Biochemist: We have a minibinder of 86 residues set against RecX, a regulatory protein from Thioalkalivibrio.
The target sequence, possibly one domain of the protein, is: MPRSRSKADPADPDAALEAGLRLLVRREHSALELARKLAERGFERDAVDAALERARELDYLSDTRYADFIARHRTEQGYGEQRIRAELAHNGISNDTVNAAIDALEVNWTDQARGQLERHFRYPPDTREDEARMLRHLAGRGFSGGVAHQALAAWKDETP
The starting binder is: MSEEQKQRINFFKSLMLSYMKKTSTPEERKAMADFIEDHGPLTNIFIDIFEDFLNGGDSEEAYEAMMRAFGMFLRIFRHSREEKEE
Where do they meet?

Structural biologist: On the target, mostly along helices, through Asp14, Leu17, Glu18, Leu21, Arg22, Leu24, Val25, Arg26, Leu58 and Arg65, with Arg5, Asp59 and Tyr60 in loops. The binder answers with its helices 3 and 4. The structures and the binding effects are all computed; plausible as they may be, none has been measured. Each mutation is made on the best design so far, which I'll call the reference.

Biochemist: The first step is Met72→Gln + His79→Asn, both on binder helix 4. Met72 packs against target Leu24 and Val25; His79 packs on target Leu58 and hydrogen-bonds to the backbone of Glu57. What is the verdict?

Structural biologist: Detrimental, by prediction, so the reference stays. The model can't place either new side chain reliably, so there are no new contacts to read. Gln probably suits the greasy Leu24 and Val25 poorly, but the pair alone can't divide the blame.

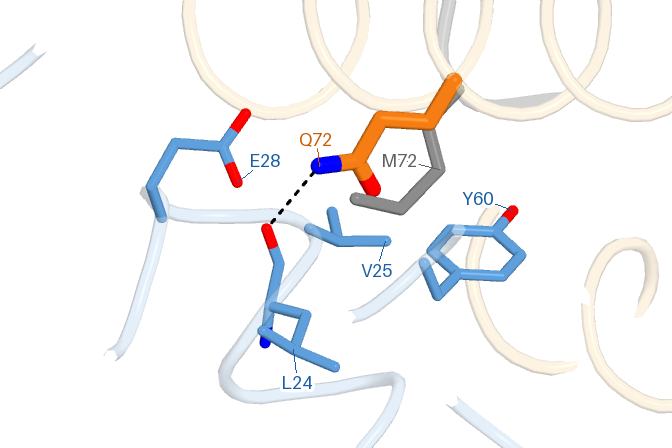
Met72→Gln near target Leu24, Val25, Glu28 and Tyr60, with the old side chain gray, the new one orange and the target's residues blue. Only one of the repeated predictions is pictured each time, with dashes for its possible hydrogen bonds; only those that persist from model to model count as bonds in the text.

Biochemist: Now Met72→Gln alone, with the same Leu24 and Val25 contacts at stake. Is it likely to hurt the interaction with the target?

Structural biologist: Yes, it is predicted to hurt it, and the reference is kept. The new pose is again too uncertain to read. Gln72 is thus enough to cause a loss without any change at His79, plausibly because a polar group replaces a hydrophobic one.

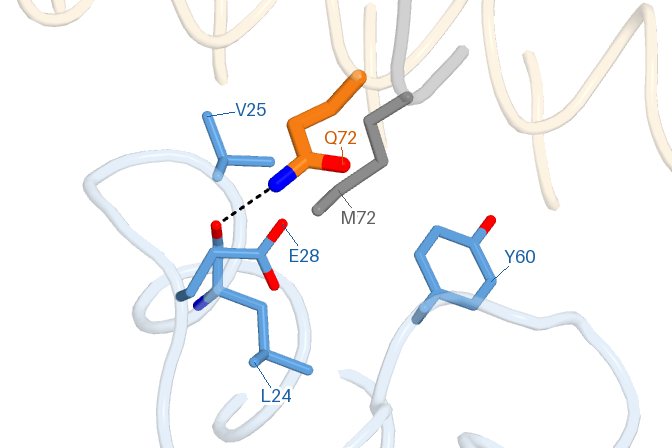
Met72→Gln on its own, beside target Leu24, Val25, Glu28 and Tyr60.

Biochemist: Next is Ile49→Arg on binder helix 3, where Ile49 packs on target Val25. Compare the variant with the reference: which binds more tightly?

Structural biologist: The reference, by a large predicted margin, so it stays. Arg49 has no dependable modelled position. The likely trouble is a long, charged side chain where a hydrophobic one had met Val25.

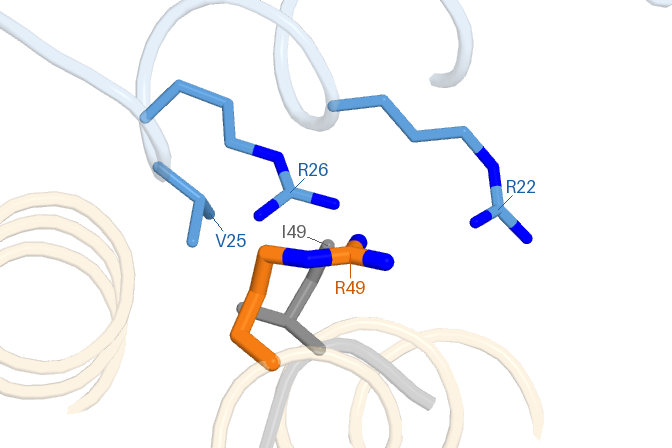
Ile49→Arg, laid onto the earlier design's pose, near target Arg22, Val25 and Arg26.

Biochemist: Then Ile76→Arg, on helix 4. Ile76 packs on target Tyr60. Does the variant bind more tightly than the reference does?

Structural biologist: Yes, more tightly, according to the prediction, and it becomes the new reference. Arg76 packs on target Leu58 instead. Elsewhere, Ile49 adds Leu21, while Phe46 loses Val25 and His79 loses both its contacts. That tally doesn't explain the gain.

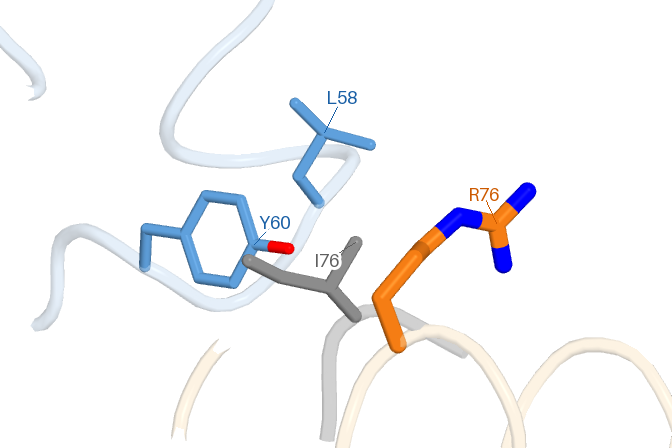
Ile76→Arg near target Leu58 and Tyr60.

Biochemist: On that design, Phe73→Leu + Arg76→Met. Phe73 only grazes target Tyr60, and Arg76 packs on Leu58. Verdict?

Structural biologist: Strongly detrimental in the prediction; the reference holds. Leu73 still grazes Tyr60, and Met76 now packs on it. Binder Asp48 gains a salt bridge with target Arg22, while Glu51 loses one with Arg3. These contacts don't account for so large a drop, and the pair leaves its source open.

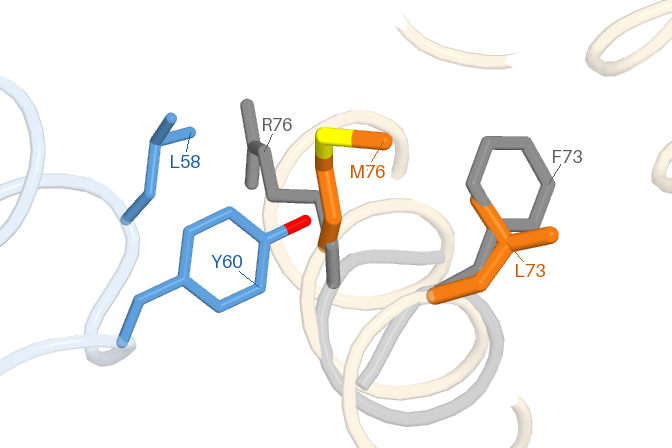
Phe73→Leu and Arg76→Met near target Leu58 and Tyr60.

Biochemist: Next, Glu61→Asp + Met72→Ala, both on helix 4. Glu61 has only a marginal contact with target Arg26. In this reference Met72 packs on Leu24, Val25 and Tyr60, and its backbone hydrogen-bonds to Tyr60. Is the pair likely to hurt?

Structural biologist: Yes, badly, as predicted, so the reference is unchanged. Neither new residue is placed with confidence. Ala's small side chain may leave much of that hydrophobic contact unfilled, though Glu61→Asp could contribute too.

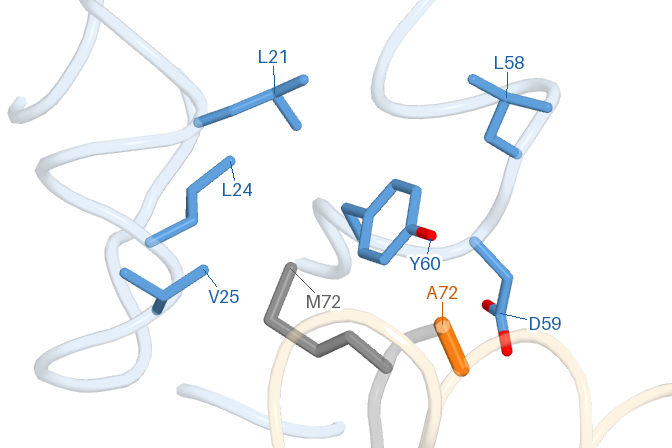
Met72→Ala near target Leu21, Leu24, Val25, Leu58, Asp59 and Tyr60.

Biochemist: What about Arg68→Asn on helix 4? Arg68 packs on target Val25 and Arg27, forms a salt bridge with Glu28, and its side chain hydrogen-bonds to the backbone of Leu24. Which binds more tightly, variant or reference?

Structural biologist: Neither; they are predicted to be equivalent, and the reference stays. Asn68 packs on Val25 and hydrogen-bonds to that residue's backbone. Keeping a polar group that can make such a bond may offset the lost salt bridge.

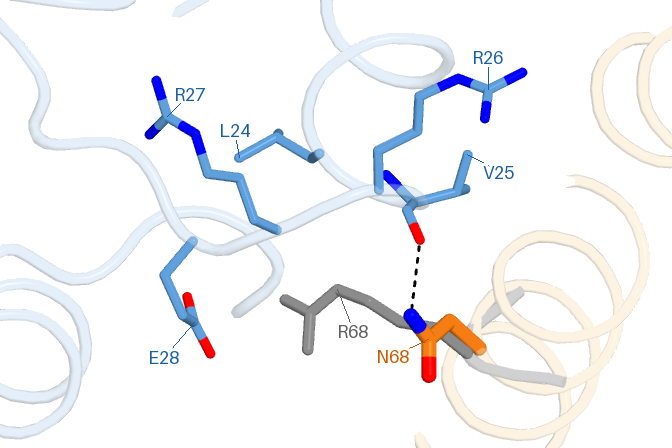
Arg68→Asn near target Leu24, Val25, Arg26, Arg27 and Glu28.

Biochemist: One position along, Ala69→Gln. Ala69 packs on target Val25. Does the variant bind more tightly than the reference?

Structural biologist: No, far less tightly, in the model's estimate. The reference remains, and Gln69 can't be positioned reliably. Ala is small and nonpolar, so a bulkier polar side chain is probably unwelcome against Val25.

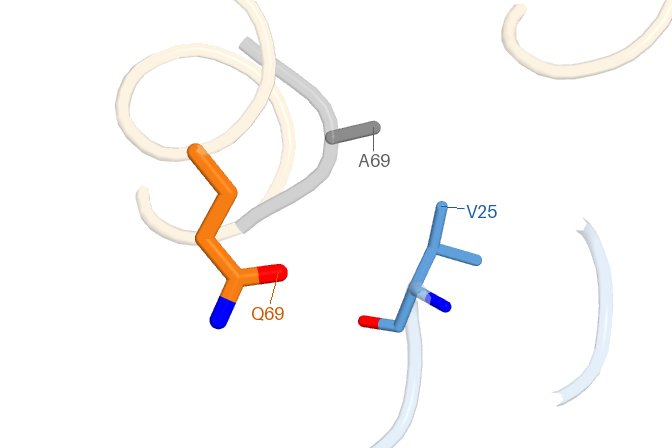
Ala69→Gln, laid onto the earlier design's pose, near target Val25.

Biochemist: Now His79→Asn by itself. In the current reference, His79 has no lasting contact with the target. Verdict?

Structural biologist: Neutral, by prediction, so no change of reference. Asn79 just grazes target Leu58. Binder Arg75 gains a salt bridge with Asp59 and a hydrogen bond to its backbone, while Arg68 loses its salt bridge with Glu28 and Glu51 loses its own with Arg3. With little contact at 79 to begin with, a small effect is reasonable.

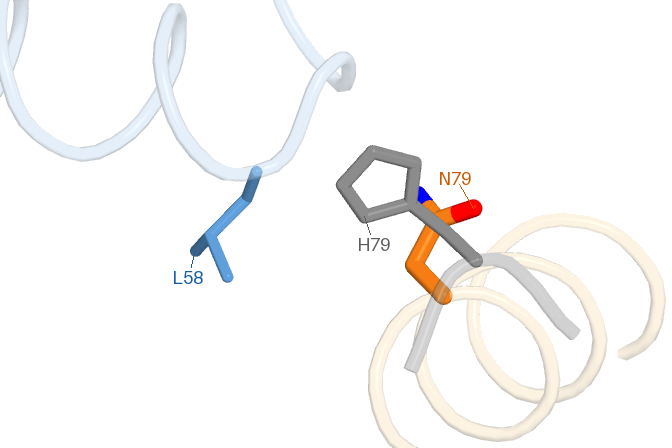
His79→Asn near target Leu58.

Biochemist: Arg76→Met alone, then, with Arg76 still packing on target Leu58. Is it likely to hurt the interaction?

Structural biologist: No, the predicted interaction stays about the same, and the reference is kept. Met76 packs on Leu58 too, which may be why little changes. It also casts suspicion on Phe73→Leu in the earlier pair, either alone or in combination.

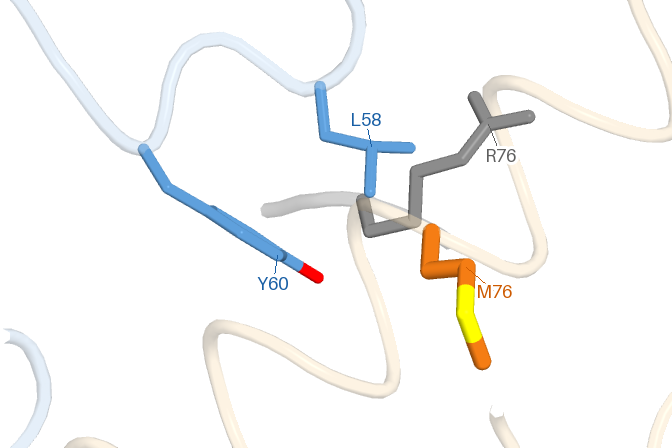
Arg76→Met near target Leu58 and Tyr60.

Biochemist: Back to helix 3, with Leu42→Trp + Ile49→Gln. Leu42 packs on target Leu58; Ile49 packs on Leu21, Arg22 and Val25. How does the variant compare with the reference?

Structural biologist: The reference is predicted to bind much more tightly, and it stays. Neither replacement has a trustworthy pose. Gln49 puts a polar group among Leu21 and Val25, a likely cost, but Trp42's share can't be separated.

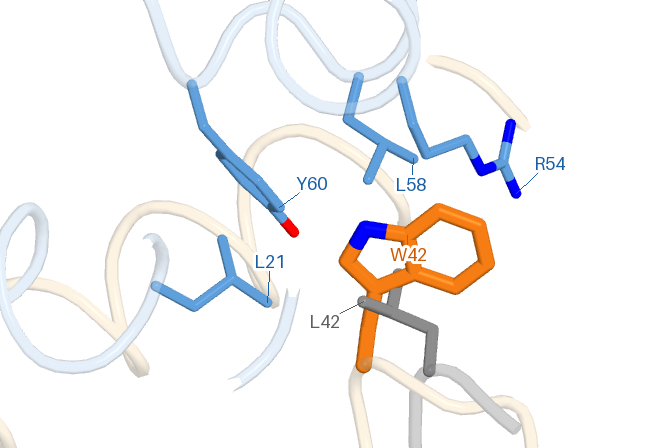
Leu42→Trp, laid onto the earlier design's pose, near target Leu21, Arg54, Leu58 and Tyr60.

Biochemist: Phe46→Glu + Glu61→Val pairs helix 3 with helix 4. Phe46 packs on target Tyr60, and Glu61 just touches Arg26. Does this variant bind more tightly?

Structural biologist: No, far less tightly, by prediction; the reference stands. The model settles on no clear placement for either residue. Trading an aromatic ring for a negative charge beside Tyr60 is a plausible cause, though Glu61→Val isn't ruled out.

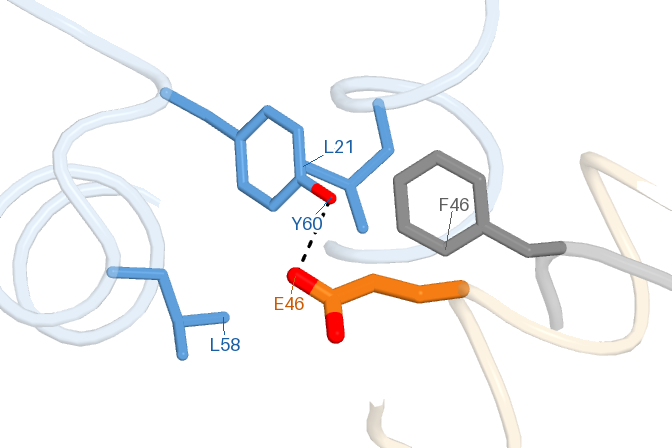
Phe46→Glu near target Leu21, Leu58 and Tyr60.

Biochemist: Next comes Asp52→Ala + Arg68→Lys. Asp52, on helix 3, has salt bridges with target Arg5 and Arg22. Arg68 has the Val25, Arg27, Glu28 and Leu24 backbone contacts described before. Verdict?

Structural biologist: Detrimental, and heavily so, in the prediction. The reference is retained, with no reliable pose for either new residue. Ala52 can't pair with two arginines, which probably matters. Position 68 tolerated Asn, but Lys wasn't tried alone, so the split stays uncertain.

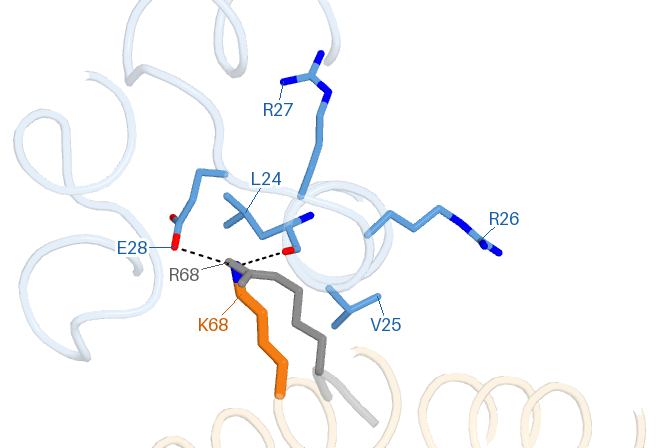
Arg68→Lys near target Leu24, Val25, Arg26, Arg27 and Glu28.

Biochemist: Consider Glu4→Phe + Met72→Phe. Glu4, on helix 1, has no steady contact with the target; Met72 packs on Leu24, Val25 and Tyr60, with its backbone hydrogen bond to Tyr60. Is this likely to hurt?

Structural biologist: No, it is predicted to help, and it becomes the new reference. Phe72 packs on the same three residues without that backbone bond, and Phe4 still has no steady contact. The binder's pose shifts: His39 now packs on Leu58 and Tyr60 and hydrogen-bonds to Tyr60, while Leu42 loses Leu58 and Phe46 loses Tyr60. An aromatic ring plausibly suits the hydrophobic patch at 72, but the two mutations aren't separated.

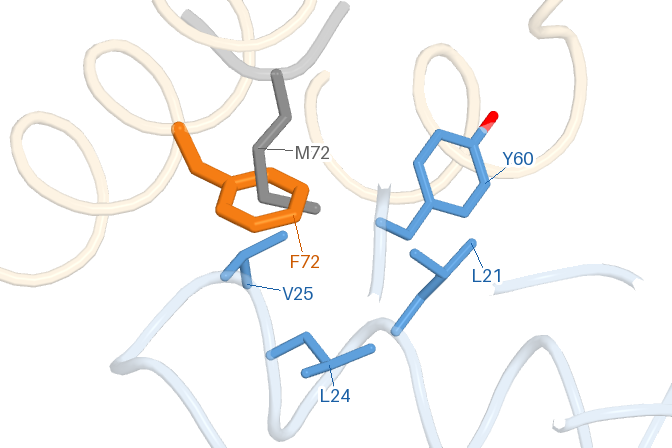
Met72→Phe near target Leu21, Leu24, Val25 and Tyr60.

Biochemist: On that design, Pro41→Lys, in helix 3. Pro41 packs on target Leu17. Which binds more tightly?

Structural biologist: The Pro41→Lys variant, by prediction, so it is carried forward as the reference. Lys41 keeps Leu17 and adds Asp14. A positive side chain beside an acidic one is probably favorable. Ile45 loses its packing on Glu18.

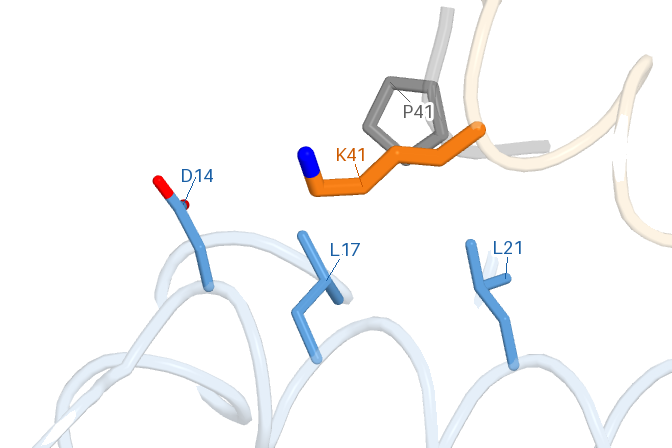
Pro41→Lys near target Asp14, Leu17 and Leu21.

Biochemist: And Arg76→Met once more, in this new setting. Arg76 now has a salt bridge with target Asp59 and a side-chain hydrogen bond to its backbone, and packs on Tyr60 and Arg65, despite the like charge of Arg65. Does Met bind more tightly?

Structural biologist: No, less tightly, by prediction, and the reference stays. Met76 keeps only the packing on Tyr60. Having no charge, it can't pair with Asp59, the likely reason this swap costs more here than it did before the pose shifted.

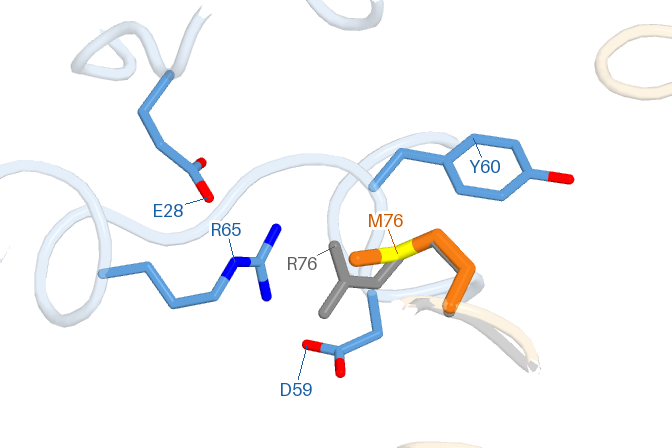
Arg76→Met near target Glu28, Asp59, Tyr60 and Arg65.

Biochemist: So which design ends up best?

Structural biologist: The one with Glu4→Phe, Pro41→Lys, Met72→Phe and Ile76→Arg, predicted to bind far better than the start.
Its sequence is: MSEFQKQRINFFKSLMLSYMKKTSTPEERKAMADFIEDHGKLTNIFIDIFEDFLNGGDSEEAYEAMMRAFGFFLRRFRHSREEKEE

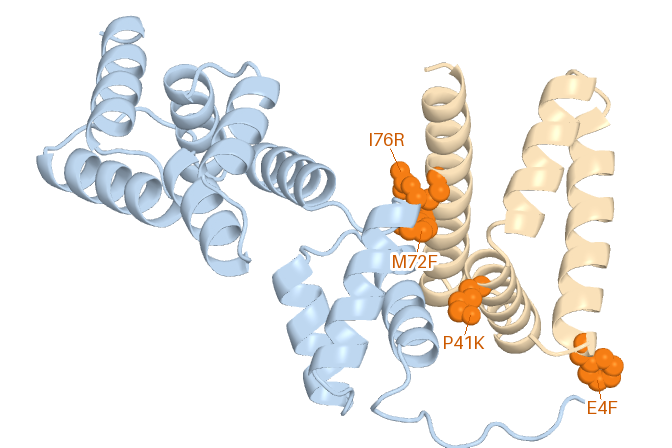
The whole final complex, target pale blue and binder pale orange, with the side chains that differ from the start as orange spheres.

Biochemist: What does this target want from a binder, then?

Structural biologist: The predictions favor a hydrophobic center facing Leu21, Leu24, Val25 and Tyr60. Position 72 needs a large nonpolar side chain: Phe came with a gain, Gln alone with a loss, and Ala with a large loss in a pair. Position 69 should stay small, as Ala, and 49 hydrophobic, since Arg there is costly. Phe46 and Phe73 look worth keeping, though the evidence comes from pairs.

Around that center, charge should match the target. Lys41 suits Asp14, and Arg76 suits Asp59 once the pose brings them together. Asp52 probably helps by facing Arg5 and Arg22, again on paired evidence. Positions 68 and 79 look more forgiving, as each accepted Asn alone, at least before the pose shifted. The main thing to avoid is a polar or charged side chain pressed against Val25 and its hydrophobic neighbors.